# Minibinder substitutions against a Veillonella hydrolase

The target was a hydrolase from Veillonella, possibly a single domain of it.

Target sequence: MFHILDIDNTLFFTNDLNNKAYIFALSLLGLKALAPCKRITRTVVASWYPSLTNTEMTDIVQMKQTYVSENLHLISINEELYQLLQEVNENMVGLWTAADPSRIEKILDYNNITDYKHIRFSDKSQDDICLGIQEFCQVFDCEKDELCFYEDDRNVITYLQLQGVKVKEVVV

Starting binder sequence: MESDATRRRRLRRAFLQLADRYIAHHGSPDNGLGIEFFQLWIRFQRNPDDDTAEKTLDKLEARVEELEDAS

Co-folded model of the target and the binder:
Amino acid sequence: MFHILDIDNTLFFTNDLNNKAYIFALSLLGLKALAPCKRITRTVVASWYPSLTNTEMTDIVQMKQTYVSENLHLISINEELYQLLQEVNENMVGLWTAADPSRIEKILDYNNITDYKHIRFSDKSQDDICLGIQEFCQVFDCEKDELCFYEDDRNVITYLQLQGVKVKEVVV
Amino acid sequence: MESDATRRRRLRRAFLQLADRYIAHHGSPDNGLGIEFFQLWIRFQRNPDDDTAEKTLDKLEARVEELEDAS
């Protein structure tokens, strides 16, 4: 069995730090989060404050990114999946994320996560799912029924299930 | 002798820690001081080797300490 792990809210629980970072950046401008939100994004901030210019939004996002990079110690690892990484041969482990490569590389480096054979950076759109499955089959020289995917995103889980692969849902 | 890279990291951390103290202390940011933090951050991003950054942080720290002492 080859294990393919998502990163955000699967291997690492990153929403709390992301939200704290946005709230920090907004607070410096006298702005607040206007509604409960599982994960604050640029689009969410724009919906709360449509009068923000592109320059102001870029500055907010830059400050959020810096806050995250300087506070990586606040990110919790999924202990069950971390135990899995310790028990399984690294040649049977892959990572797959829609997140920014620079941010992910910093998180992996901070936590000394080096024991995986391959990482794919792609958007996990419905069209991308088939390509990702094929890539991991090629990397592991295996059939898709030998893959097990770990995900928290309901749309991604649905896309994977439609392709007939094993998917384990990670509840945050 | 501190490298440019080490200095930039130290200043970034000092900025974030001081801004955290300001936000935690006030509950709601003072528009004047919060804007100064944001403007310093923007200047630092545009010129990370700015040799006045430490002096500016020292001034902001003194203002934060005044707020902490007043509560």
């Amino acid at each position: 069995m080859f294990h393919i792990l998502d990163i955000d809210n699967t291997l690492f629980f990153t929403n709390d730090l992301n939200n704290k970072a946005y709230i920090f950046a907004l607070s410096l401008l006298g702005l607040k989060a206007l509604a409960p939100c599982k994960r604050i994004t640029r689009t969410v901030v724009a919906s709360w404050y449509p009068s923000l210019t592109n320059t102001e939004m870029t500055d907010i996002v830059q400050m959020k990114q810096t806050y995250v990079s300087e506070n990586l110690h606040l990110i919790s690892i999924n202990e069950e999946l971390y135990q899995l990484l310790q028990e399984v041969n690294e040649n049977m482990v892959g990572l797959w994320t829609a997140a920014d490569p620079s941010r992910i590389e910093k998180i992996l480096d901070y936590n000394n996560i080096t024991d995986y054979k391959h990482i794919r950076f792609s958007d996990k759109s419905q069209d991308d799912i088939c390509l990702g499955i094929q890539e991991f089959c090629q990397v592991f020289d295996c059939e898709k029924d030998e893959l097990c995917f770990y995900e928290d995103d309901r749309n991604v889980i649905t896309y994977l299930q439609l392709q007939g692969v094993k998917v384990k849902e990670v509840v945050v | 002798m501190e490298s440019d890279a080490t200095r930039r990291r130290r200043l970034r951390r000092a900025f974030l820690q001081l801004a955290d103290r300001y936000i935690a202390h006030h509950g709601s940011p003072d528009n004047g001081l919060g804007i100064e933090f944001f403007q310093l951050w923007i200047r630092f991003q545009r010129n990370p080797d700015d040799d006045t950054a430490e002096k500016t942080l020292d001034k902001l720290e003194a203002r934060v300490e005044e707020l902490e002492d007043a509560s």

All structures and binding effects here were computed rather than measured, and may be mistaken.

Mutant 1. Once R9→L and F37→R were introduced, the binder was predicted to hold the target more loosely than the starting design did. Binder F37 had rested on target L28, while R9 had only grazed target E70. The mutant could not be placed reliably, perhaps because a charged arginine suited the leucine poorly. The starting design remained the current lead.

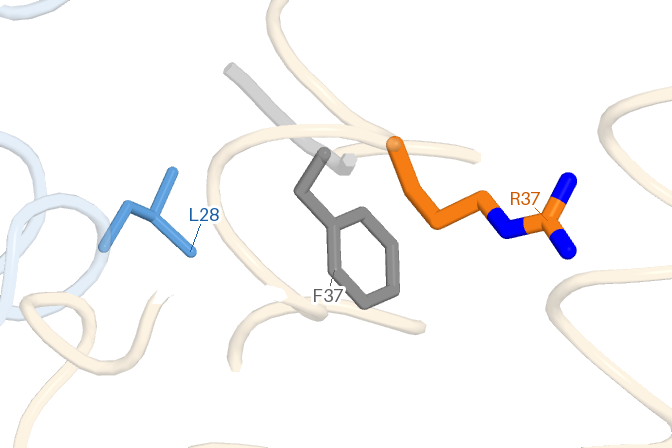
F37→R beside target L28, overlaid on the earlier pose, with the old side chain gray, the new one orange and the target blue. Only one of the repeated predictions is pictured each time, with dashes for its possible hydrogen bonds; the description keeps to bonds found in a majority of the models.

Mutant 2. It seemed that L16→Y, Y22→M and I23→L left predicted affinity lower than the current lead's, and they were dropped. In the binder's first helix, L16 had lain against target F24, T66, Y67 and E70, I23 against target F24, S27 and L28, and Y22 at the edge of target L28. No dependable pose emerged to show which change mattered.

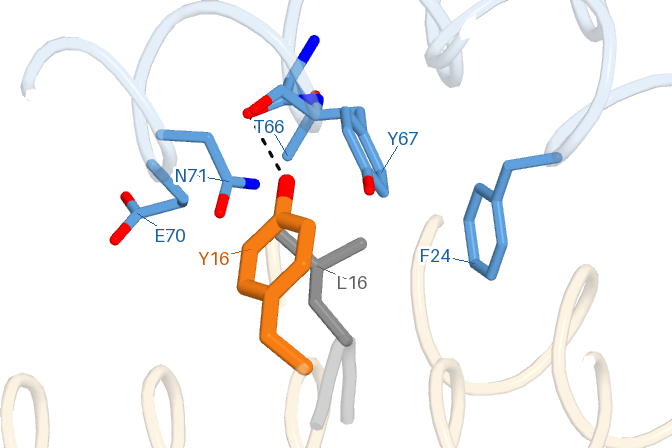
L16→Y among target F24, T66, Y67, E70 and N71.

Mutant 3. There was reason to expect that I23→V and I42→S made binding neither stronger nor weaker. The shorter valine lost target F24 and only brushed S27 and L28, and serine gave up the isoleucine's contact with target D59. These contacts apparently counted for little here, and neither substitution was kept.

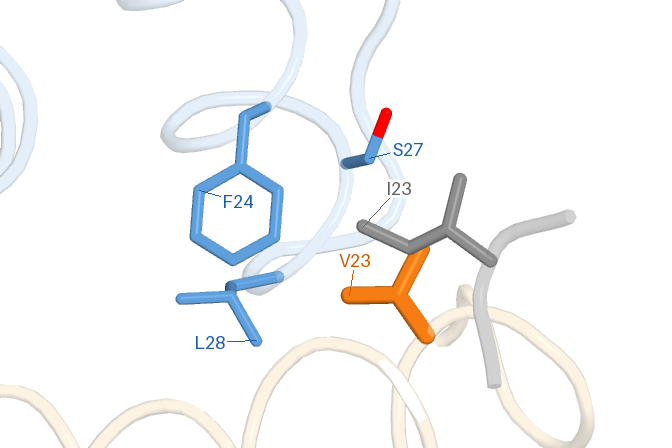
I23→V beside target F24, S27 and L28.

Mutant 4. With L16→F, W41→L and D58→A in place, the binder was predicted to bind more tightly, and it became the current lead. Binder F16 settled against target F24 and Y67, plausibly a good setting for an aromatic ring. L41 met target M63 and T66 as tryptophan had, and binder position 58 made no lasting contact either way. Elsewhere, binder Y22 closed onto target L28 and Q45 hydrogen-bonded to target T66, while R13 lost its salt bridge to target E70 and I42 left target D59. No single substitution could be credited.

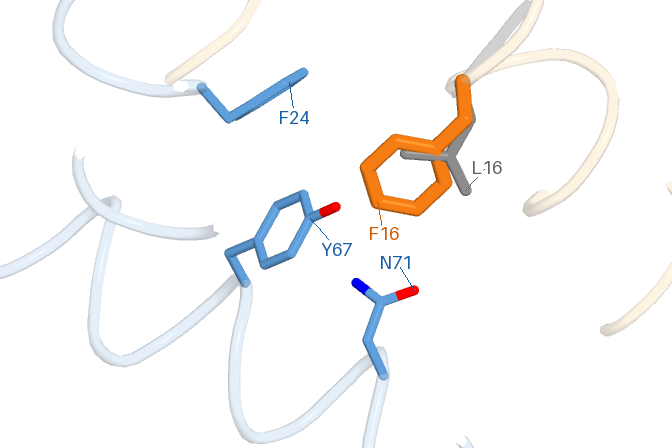
L16→F near target F24, Y67 and N71, with the old binder overlaid on the new pose.

Mutant 5. Y22→E, I23→K and F38→H appeared to leave predicted affinity far lower, so the current lead stood. All three original residues had touched target L28, with binder F38 also reaching target A25, L29, D59 and M63. The mutant had no trustworthy pose, but charged and polar groups probably matched this largely hydrophobic patch badly.

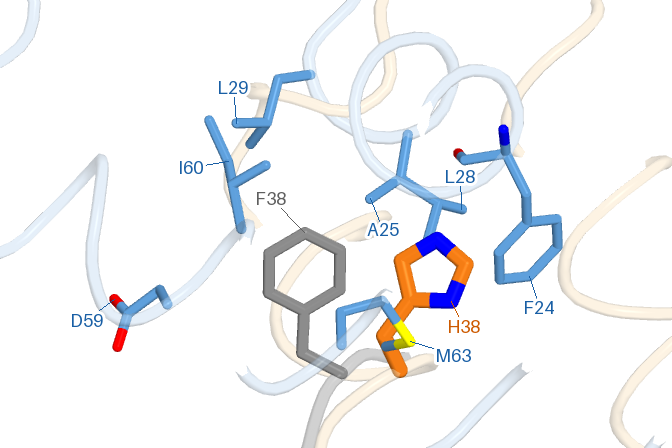
F38→H overlaid on the earlier pose, among target F24, A25, L28, L29, D59, I60 and M63.

Mutant 6. R12→Y and A19→M were expected to make binding much weaker, and were discarded. Binder R12 had only skimmed target E70, N71 and H73, whereas A19 had sat directly against target F24. Methionine may have been too large for that space, although the complex was too uncertain to confirm this.

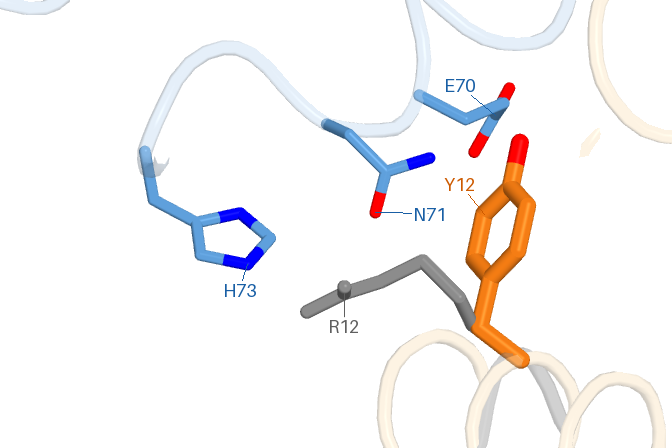
R12→Y overlaid on the earlier pose, near target E70, N71 and H73.

Mutant 7. Once A19→G and I35→R were made, the modelled binder bound far more tightly and became the current lead. In the second helix, I35 had hardly reached target L29. Arginine lay against that residue and hydrogen-bonded to its backbone, while its own backbone bonded to that of target L28. Glycine kept only a light touch on target F24 and may have made room for the accompanying shift in pose. Binder D20 gained packing and a hydrogen bond with target Y67, and R12 reached target T66 as L41 left it. The two substitutions were not tested separately.

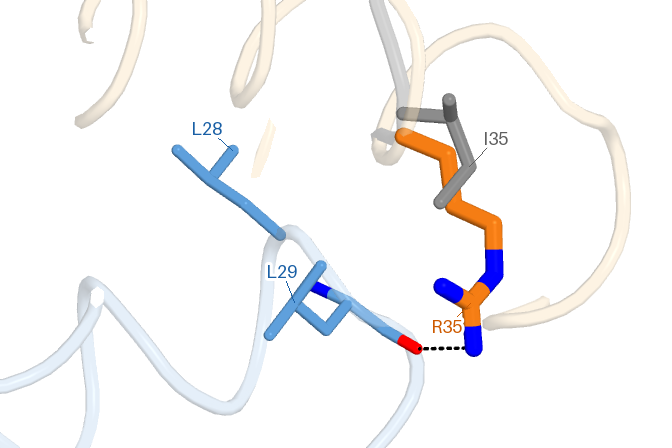
I35→R beside target L28 and L29, with the old binder overlaid on the new pose.

Mutant 8. It seemed that F16→H, R35→M and Q45→T left computed affinity far below the current lead's, and none was retained. Binder F16 had nestled among target F24, M63, T66 and Y67, R35 had bonded to the target backbone, and Q45 to target T66. No reliable pose was found. A more polar ring, the loss of arginine's side-chain donors or threonine's shorter reach could each have contributed.

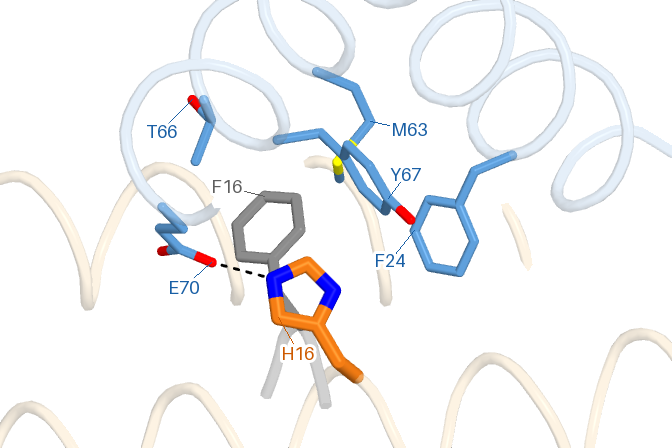
F16→H among target F24, M63, T66, Y67 and E70.

Mutant 9. There was reason to expect that Y22→H and F37→Y made binding much weaker, and the current lead stayed. Binder Y37 still rested on target L28, but H22 lost the tyrosine's contact with that leucine, and binder L41 came away from target F24. This pointed toward position 22, though a cost from the new hydroxyl at 37 could not be excluded.

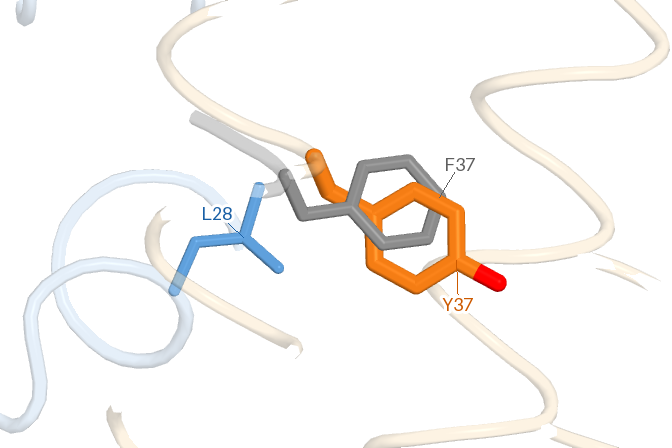
F37→Y beside target L28.

Mutant 10. With G34→D and L41→W, the binder was predicted to bind far more loosely, and both were rejected. Binder G34 had just reached target L28, and L41 had fitted against target F24 and M63. The mutant's placement was unresolved. Aspartate may have brought charge too near the leucine, or tryptophan, accommodated in the starting design, may no longer have fitted the shifted pose.

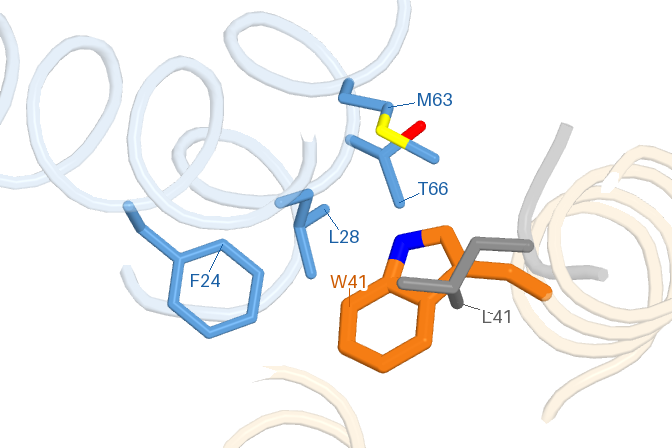
L41→W among target F24, L28, M63 and T66.

Mutant 11. I42→M and Q45→M appeared to leave predicted affinity higher, and this mutant became the current lead. Binder M42 kept the isoleucine's contacts with target D59 and M63 and added Q62. M45 gave up the hydrogen bond to target T66 but lay across Q62, M63 and T66. Broader packing by flexible, nonpolar side chains along this target helix probably outweighed the lost bond.

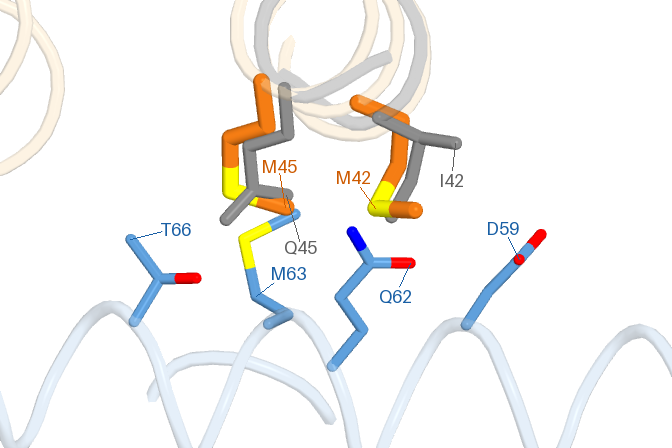
I42→M and Q45→M beside target D59, Q62, M63 and T66.

Mutant 12. G27→D and E36→D were expected to make binding neither stronger nor weaker, and were not carried forward. Neither binder position, one in a loop and one in the second helix, engaged the target steadily before or after. Binder R35 lost its packing against target L29 at no evident cost.

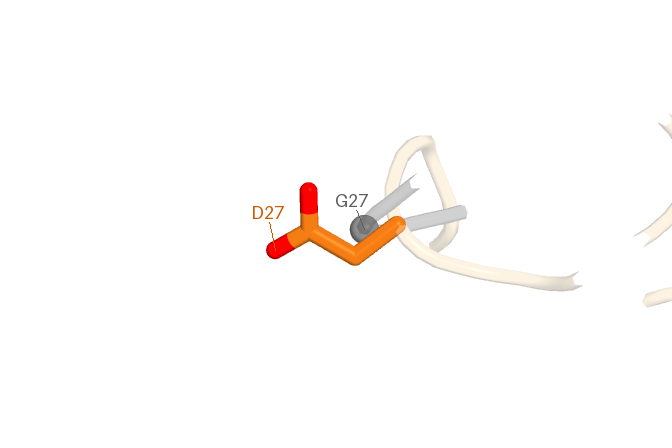
G27→D, with no target residue near enough to be drawn.

Mutant 13. Once D30→P and F37→M were introduced, the binder was predicted to bind about as before, leaving the current lead unchanged. Binder loop position 30 had no stable contact with either residue in place. Methionine at 37 only grazed target L28, suggesting that the phenylalanine's fuller contact was dispensable.

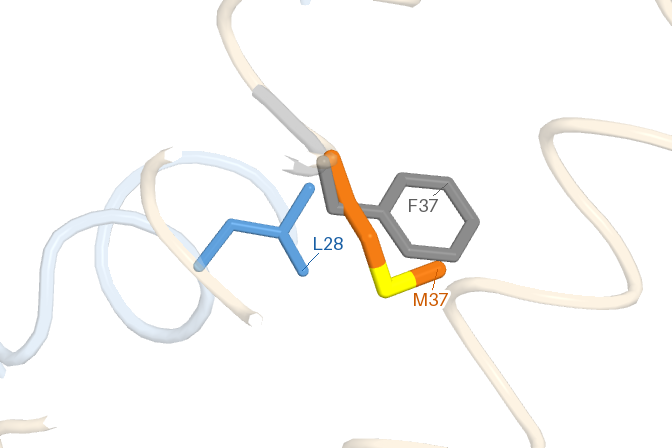
F37→M beside target L28.

Mutant 14. It seemed that N31→P, again paired with F37→M, left computed affinity about where it was, and neither was kept. Binder position 31 stayed out of steady contact, and M37 once more brushed target L28. This supported the view that position 37 did not need an aromatic ring.

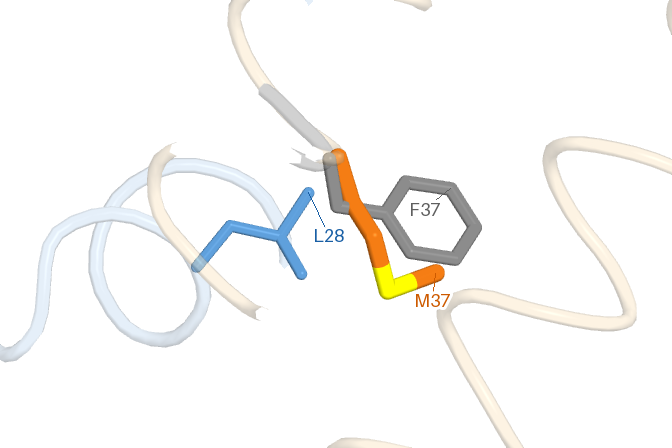
F37→M in this mutant, with target L28.

Mutant 15. There was reason to expect that R12→T and M42→I made little difference to binding, and the current lead stood. Binder T12 still touched target E70, but lost the salt bridge and the contact with target T66. I42 held target D59 and M63 but not Q62. The tolerated return to isoleucine hinted that M45 mattered more in mutant 11, though the change at 12 clouded the comparison.

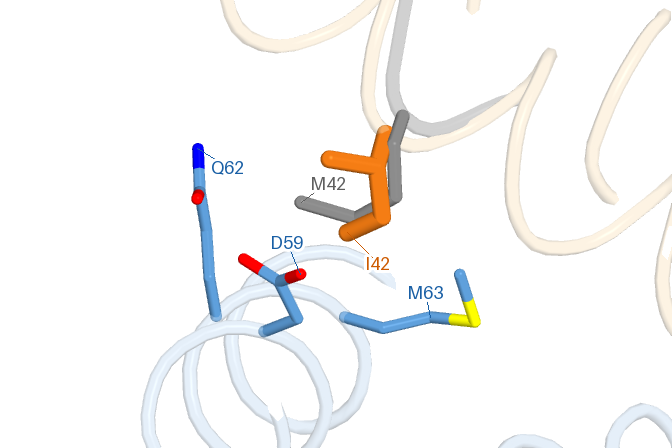
M42→I beside target D59, Q62 and M63.

Mutant 16. With R9→N, F16→H and R46→L, the binder was predicted to bind far more loosely, and all were dropped. Binder F16 had contacted target F24, M63, T66, Y67 and E70, R46 had formed a salt bridge with target D59, and R9 had scarcely met target E70. The mutant could not be positioned with any certainty. Histidine at 16 was a suspect, as in mutant 8, but removing the salt bridge may also have hurt.

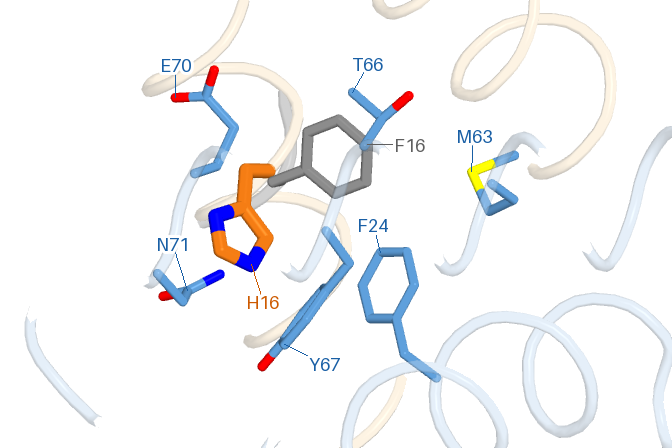
F16→H overlaid on the earlier pose, among target F24, M63, T66, Y67, E70 and N71.

The best design overall was mutant 11, carrying L16→F, A19→G, I35→R, W41→L, I42→M, Q45→M and D58→A. Its interface was modelled with confidence, and it was predicted to bind far better than the starting design.

Final binder sequence: MESDATRRRRLRRAFFQLGDRYIAHHGSPDNGLGREFFQLLMRFMRNPDDDTAEKTLAKLEARVEELEDAS

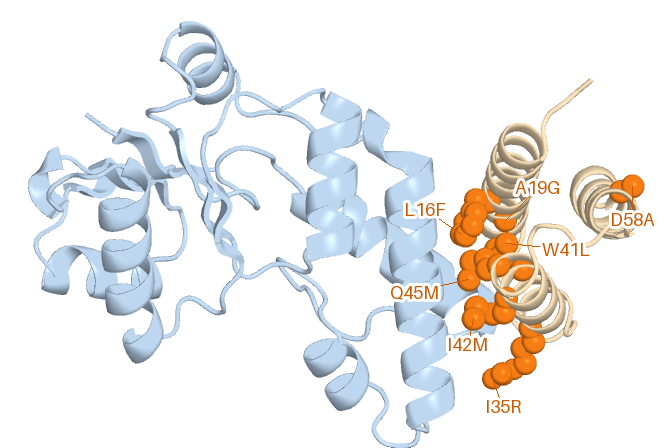
The final complex, with the target pale blue, the binder pale orange and side chains that differ from the start as orange spheres.

The predictions favored a binder that covered the target's hydrophobic patch of F24, L28, L29, M63 and Y67 with two helices. Aromatic binder residues F16, Y22 and F38 carried much of that cover, supported by nonpolar I23, F37, L41, M42 and M45, with a very small residue at 19. Polar links completed the interface: binder R35 to the target backbone at L28 and L29, D20 to target Y67, and R46 to target D59. Binder positions 12, 23, 37 and 42 each tolerated some loss of contact.

The predictions disfavored mutants with histidine or tyrosine at binder position 16, a replacement for Y22, histidine at 38, added bulk at 19 or 41, or charge beside target L28 at binder positions 22, 23, 34 or 37. Each of these came with other substitutions, so the individual cautions remained inferences. Overall, the favored pattern was close-fitting aromatic and nonpolar side chains over the patch, with charged groups placed where they had a hydrogen-bond or salt-bridge partner.